# Side-chain edits in a minibinder against an Mth938-like protein

The target is an Mth938-like domain-containing protein from Sphingomonadales.

Target sequence: MELRRDDAGQGPIVTGFAGRGFRVRDDVFPGGLLLSPVRALAWTGAPSPDELTLAVLGDLLDVEPRPEFLLLGTGAGLRQPPRAFVRELEAKGIGVEVMDSRAAARAWGVLRAEERWIVAALLPL

The binder is an 87-residue miniprotein that presents a set of β-strands to the target.

Starting binder sequence: MIVTYYASIFINKDGKPYIAVFISKRDENDPNEYTIYTVSIYLNDNGKYDMRIHAFESSGDEEEEKEYDLKDLTFEEVIEILKSLLQ

A model of the two together, with the target as the first chain:
């Protein structure tokens, strides 16, 4: 996995939406999106919100230091993830903040500008 | 118009708590018509509220971001502003 480094504070920023997907600076992700402070990845095979498990996040949570929370975008509308999904994250000391994916995409930018150490998983719109 | 929102207590980098409010408003038929508000509300040393609003407004293919910093609000003024964002 290659980490891209720009200037400090210049990690991925969601700059818009396209169809069911997301614009991240000059890149377009037509489906789901995974975000960390240093990378953006296509979230291929993202499940429906009520079928979320930690397995579908791949290695998103493998950041040092541990992320403060997962910013979860649940698609076009607000849906609750399974209780087990949230509890497994909390057992790792990682909070979960749940909102629709448009709100999450913009919250990502605001929170990262404040240097919050977080990750995000955005289901498609 | 479809409106969803989420609010929680966040802790900033300085360890200070604030109320974070995330509001998403979208047209039922046009995915390019939406407004997103990301709101931070701090209790200040005067017992009043400081409120920062990031507004992301889209009509057509373009999205605009605007920021508002509002200081020394009463609780009633905070509620009035939140109500106006939700309308």
């Amino acid at each position: 996995m290659e980490l891209r480094r720009d200037d400090a504070g210049q990690g991925p920023i969601v700059t818009g939406f396209a169809g069911r997907g997301f614009r991240v600076r000059d890149d377009v992700f037509p489906g789901g999106l995974l975000l960390s402070p240093v990378r953006a990845l296509a979230w291929t095979g993202a499940p429906s919100p009520d079928e979320l498990t930690l397995a579908v996040l791949g290695d998103l949570l493998d950041v040092e230091p541990r992320p403060e929370f997962l910013l979860l975008g649940t698609g076009a509308g607000l849906r609750q993830p399974p209780r087990a999904f949230v509890r497994e994250l909390e057992a790792k000391g990682i909070g979960v903040e749940v909102m629709d994916s448009r709100a999450a995409a913009r919250a990502w930018g605001v929170l990262r500008a404040e240097e919050r150490w977080i990750v995000a998983a955005l289901l498609p719109l | 118009m479809i409106v969803t929102y989420y609010a929680s207590i966040f802790i900033n980098k300085d360890g200070k708590p604030y109320i974070a409010v995330f509001i998403s408003k979208r047209d039922e038929n046009d995915p390019n018509e939406y407004t997103i508000y990301t709101v931070s509300i701090y209790l200040n040393d005067n017992g009043k509220y400081d409120m920062r609003i990031h507004a992301f407004e889209s009509s057509g293919d373009e999205e605009e971001e605007k920021e508002y910093d509002l200081k020394d609000l009463t609780f009633e003024e905070v509620i009035e502003i939140l109500k106006s964002l939700l309308q």

The site on the target combines a helical face (Arg102, Arg106, Ala107, Val110, Leu111, Glu114), strand residues (Phe17, Phe69, Glu97, Met99) and loops (Ala76, Leu78, Asp100, Glu115, Arg116). All structures and binding outcomes here are computed, with no affinity measurement behind them. Each mutant is made from and compared with the template, meaning the best design up to that point.

## Strands 3 and 1, near target Glu114 and Glu97

The first mutant changes Ser40 to Gln on binder strand 3, where the serine has no steady contact with the target. Checked in silico, it looks like a downgrade. Gln40 and binder Tyr18 both form hydrogen bonds to target Glu114, but binder Phe56 loses contact with target Val110. An exposed polar bond may be poor compensation for nonpolar packing.

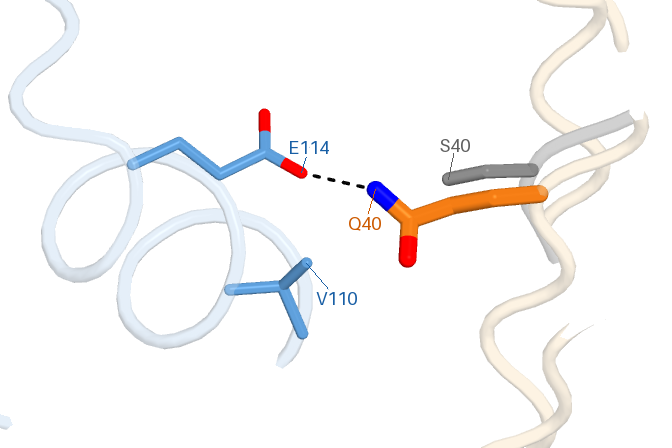
Ser40 to Gln beside target Val110 and Glu114, with the old side chain in gray, the new one in orange and target residues in blue. Throughout, dashed lines are the polar contacts of just the one model drawn; the text counts only contacts that most of the models share.

On strand 1, Tyr6 hydrogen-bonds to target Glu97 and lies against both Glu97 and Met99. The predicted outcome of Tyr6 to Lys for engagement of the target is an improvement, and this mutant becomes the template. Lys6 still rests on Glu97 and now forms a salt bridge with it. Binder Phe10 also reaches target Arg116, and binder Tyr18 bonds to target Glu114, although hydrogen bonds to target Asp100 and Arg116 are lost. Pairing the carboxylate with a positive charge probably accounts for the gain.

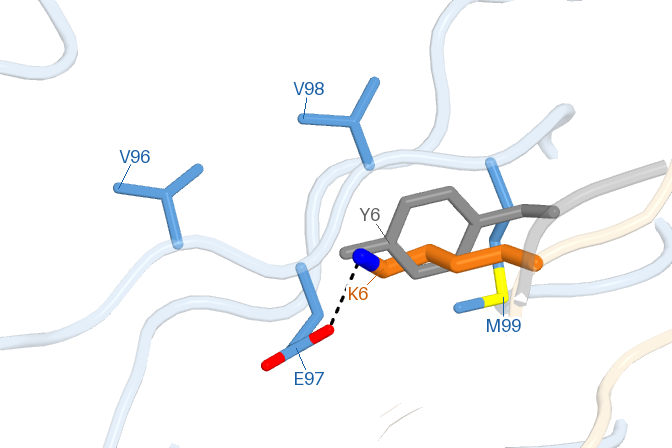
Tyr6 to Lys, with target Val96, Glu97, Val98 and Met99.

## Strands 5 and 3, near the target's N-terminus and helical face

Glu65, on binder strand 5, has no lasting target contact and is changed to Trp. The modelled grip on the target is much looser than before. The indole meets target Glu2, Leu3 and Arg106, while binder Phe10 leaves target Glu97 and the bond from binder Tyr18 to target Glu114 disappears. Added bulk at this edge may disturb the seating of the rest of the binder.

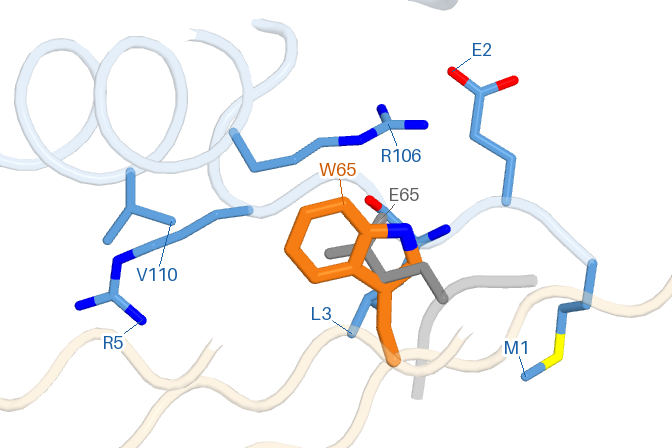
Glu65 to Trp, with target residues including Glu2, Leu3 and Arg106.

The next edit is Ser40 to Tyr; in the current template, the serine only grazes target Glu114. Relative to the template, this mutant is predicted to reduce binding sharply. Tyr40 lies against target Val110 and Glu114 and hydrogen-bonds to the latter, so the contacts alone do not explain the loss. Since Gln also fared worse here, the position may have little room for a larger side chain.

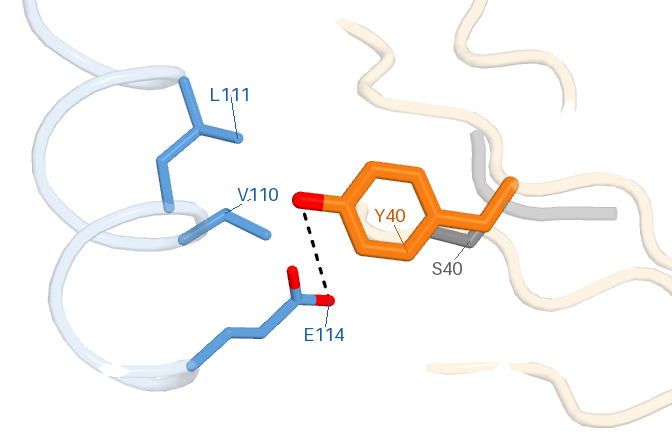
Ser40 to Tyr, with target Val110, Leu111 and Glu114.

Glu67 to Asp shortens a strand 5 side chain that makes no steady contact with the target. The edit is predicted to disfavor complex formation strongly. Asp67 makes no such contact either. Elsewhere, the binder gains contacts with target Glu115 and Arg116, but its Phe10 loses target Leu111 and its Ile36 loses target Arg102. The cause is unclear, though aspartate's low preference for β-strands could contribute.

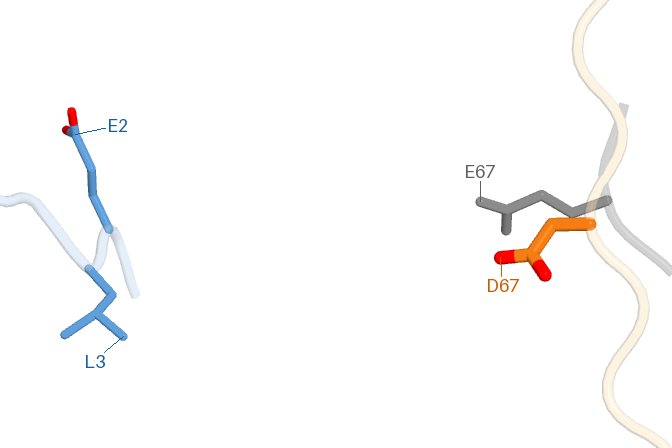
Glu67 to Asp, with target Glu2 and Leu3.

Thr38, on strand 3, rests against target Val110. In silico, Thr38 to Ala looks like a wash, and the template is retained. Ala38 still touches Val110, while binder Lys6 picks up target Met99 and binder Phe22 picks up target Leu111. The threonine hydroxyl appears dispensable on this nonpolar patch.

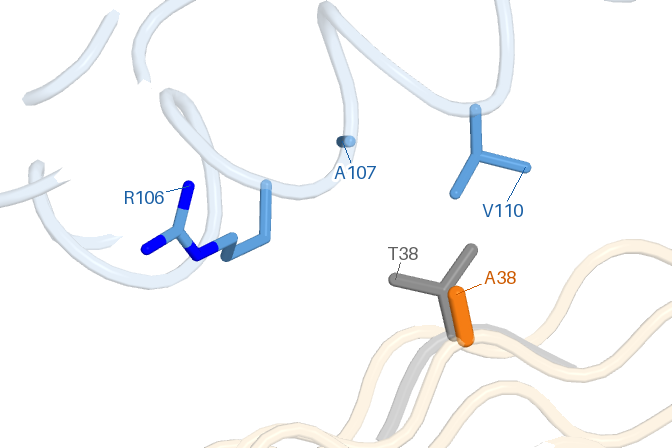
Thr38 to Ala, with target Arg106, Ala107 and Val110.

Another mutant changes Glu67 to Tyr, again replacing a side chain that does not engage the target. The computed outcome for binding is essentially no change. Tyr67 likewise finds no steady partner. Tolerance of a neutral, strand-friendly residue suggests that the Asp result reflects backbone preference or local geometry more than a need for glutamate.

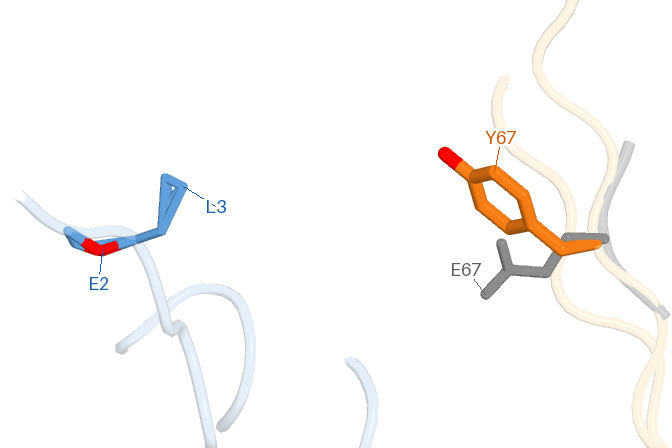
Glu67 to Tyr, with target Glu2 and Leu3.

## Strands 2 and 3, along the target helix

Ser24, on strand 2, hydrogen-bonds to target Asp100 and is changed to Asp. This mutant's predicted grip is far looser than the template's. Asp24 forms a salt bridge with target Arg102, but it also presses against the like-charged Asp100. Binder Thr4 loses target Leu78, and binder Ile36 loses target Ala103. Exchanging a hydrogen-bond donor for a repelling carboxylate probably costs more than the salt bridge returns.

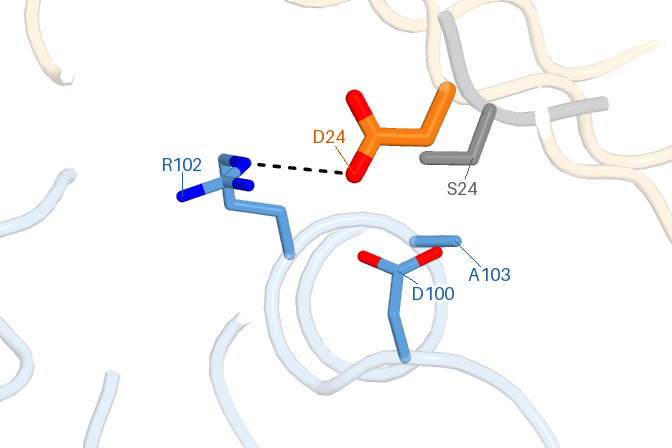
Ser24 to Asp, with target Asp100, Arg102 and Ala103.

Tyr34, on strand 3, sits against target Phe17 and Arg102. Tyr34 to His is predicted to do essentially nothing to binding and is not carried forward. His34 keeps both partners and adds a hydrogen bond to Arg102. Either flat ring seems able to cover this spot, with no evident return from the extra bond.

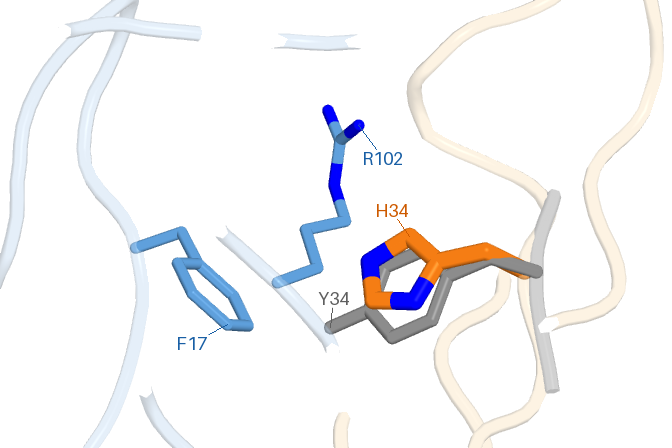
Tyr34 to His, with target Phe17 and Arg102.

Thr38 to Val replaces the hydroxyl with a methyl group in the side chain that contacts target Val110. The edit is predicted to favor complex formation, and the mutant becomes the template, carrying Lys6 and Val38. Val38 touches the same target residue, so new partners do not explain the gain. Valine probably succeeds by being fully nonpolar while keeping threonine's branched shape, whereas alanine gives up bulk along with the hydroxyl.

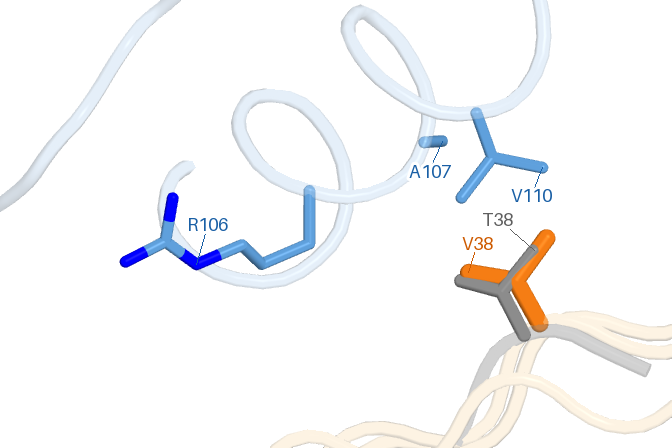
Thr38 to Val, with target Arg106, Ala107 and Val110.

## The flanks of the interface and strand 4

Phe10, on strand 1, nestles among target Phe69, Glu97, Leu111 and Arg116. Modelled in the complex, Phe10 to Leu looks about even with the template and is not kept. Of those partners, Leu10 retains only Phe69. The contacts do not show why this costs so little, but a nonpolar side chain against Phe69 may be the main requirement.

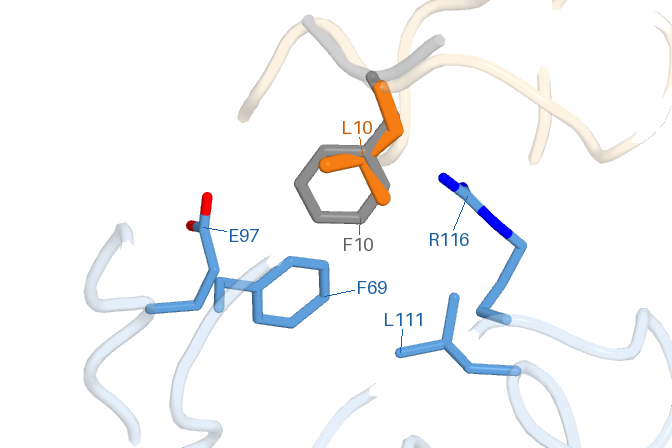
Phe10 to Leu, with target Phe69, Glu97, Leu111 and Arg116.

Arg26, on strand 2, donates a hydrogen bond to the backbone of target Ala76. The expected outcome of Arg26 to Phe for target engagement is a loss. The ring only brushes target Ala76, Gly77 and Arg102, although binder Thr4 regains its bond to target Asp100. In this template, the edit appears to surrender a backbone anchor without establishing firm packing in its place.

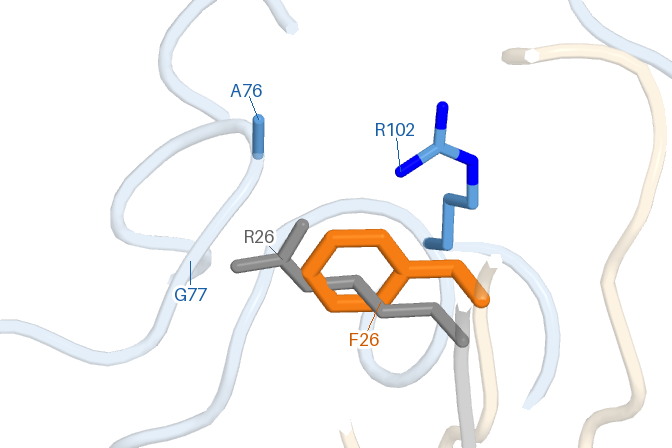
Arg26 to Phe, with target Ala76, Gly77 and Arg102.

The loop residue Pro31 hydrogen-bonds through its backbone to target Arg102. With Pro31 to Glu, the predicted grip is no tighter or looser than before, so the template stands. Glu31 makes the same backbone bond, which presumably depends little on the side chain.

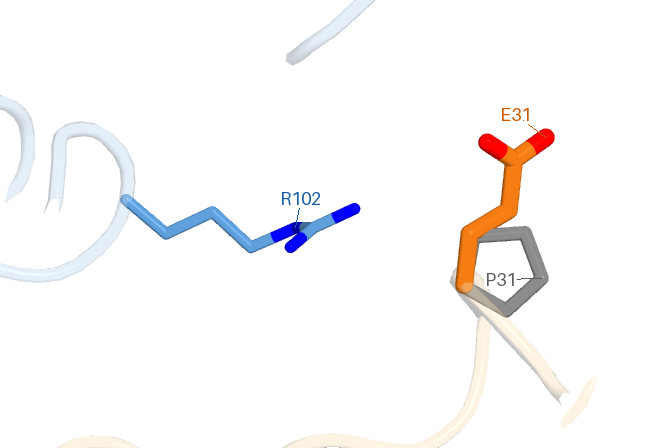
Pro31 to Glu, with target Arg102.

His54, on strand 4, leans on target Val110. His54 to Phe leaves computed binding about where it was and is not adopted. Phe54 makes the same contact, suggesting that a ring of either polarity serves here.

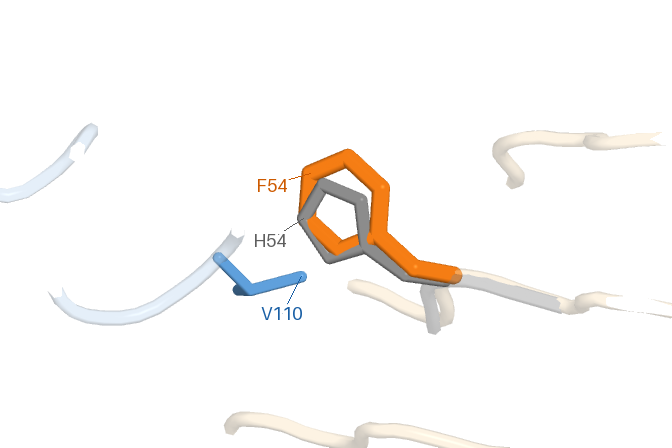
His54 to Phe, with target Val110.

## Around target Ala76, Asp100 and Arg102

The next mutant combines Thr4 to Asn, Arg26 to Phe, Pro31 to Glu and Asp61 to Gly. In the template, Thr4 on strand 1 touches target Leu78, Arg26 bonds to the backbone of target Ala76, the Pro31 backbone bonds to target Arg102, and the loop residue Asp61 has no steady target contact. Together the edits are predicted to favor complex formation, and all four enter the template.

Asn4 now hydrogen-bonds to the Ala76 backbone and lies against target Asp100. Phe26 settles onto Arg102, Glu31 bonds to the backbone of target Gly19, and Gly61 remains without a partner. Binder Lys6 gains a bond to the backbone of target Val98, while binder Tyr34 releases Arg102. Asn4 may take over the anchor whose loss accompanied Phe26 alone, leaving the ring free to cover the arginine. Neither Asn4 nor Gly61 is tested separately, however, so no single edit can be credited.

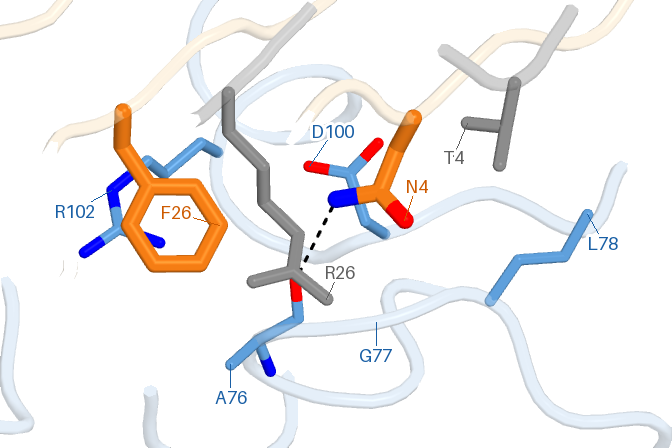
Thr4 to Asn and Arg26 to Phe, with target Ala76, Gly77, Leu78, Asp100 and Arg102.

Ser24 to Tyr replaces the small hydrogen-bond partner of target Asp100 with a large ring. In silico, this looks like a severe downgrade. The binder shifts on the target, with Tyr24 against target Ala103 and Arg106 and hydrogen-bonded to the latter. Binder Asn4 loses target Ala76 and Asp100, and binder Lys6 loses its bond to target Val98. The ring probably cannot fit the serine's space in the original arrangement.

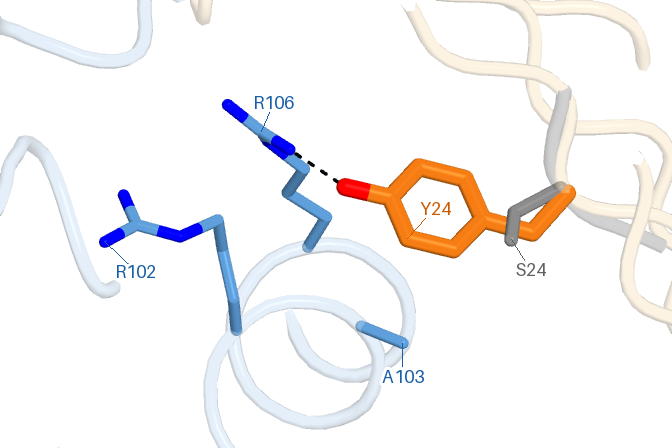
Ser24 to Tyr, with the old binder laid onto the new pose beside target Arg102, Ala103 and Arg106.

## The resulting interface

The best design carries Thr4 to Asn, Tyr6 to Lys, Arg26 to Phe, Pro31 to Glu, Thr38 to Val and Asp61 to Gly. It is predicted to bind far better than the starting design, with a confidently modelled interface.

Final binder sequence: MIVNYKASIFINKDGKPYIAVFISKFDENDENEYTIYVVSIYLNDNGKYDMRIHAFESSGGEEEEKEYDLKDLTFEEVIEILKSLLQ

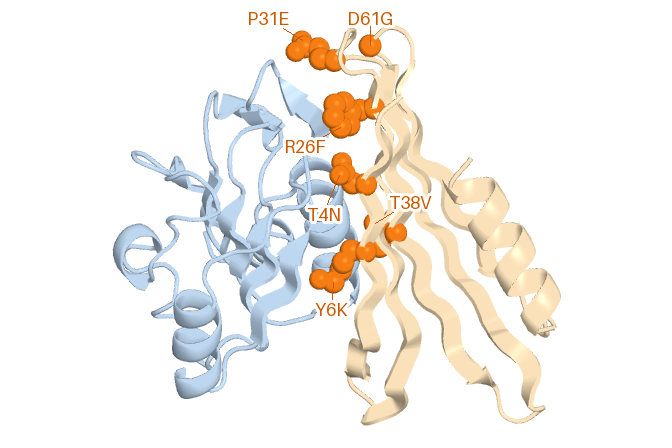
The final complex, with the target in pale blue, the binder in pale orange and side chains that differ from the start as orange spheres.

The predictions favor a nonpolar center bordered by well-matched polar groups. Binder Phe22, Ile36, Val38 and Phe56 cover target Met99, Ala107, Val110 and Arg106, with valine preferred at position 38. Binder position 10 takes Phe or Leu against target Phe69, and positions 34 and 54 accept either ring tried against target Phe17 and Val110, respectively. At the border, the models favor a positive side chain at position 6 for target Glu97 and a small, neutral hydrogen-bond donor at position 24 for target Asp100. Phe26 on target Arg102 is favored only within the combination that includes Asn4 bonding to the target's Ala76 backbone. Binder Lys13 and Glu63, neither of them varied, add salt bridges to target Glu115 and Arg106.

The predictions argue against negative charge or bulk at binder position 24, larger side chains at 40, tryptophan at 65 and aspartate at 67. Most of those edits add contacts of their own, so a new contact is best judged together with its effect on the rest of the interface.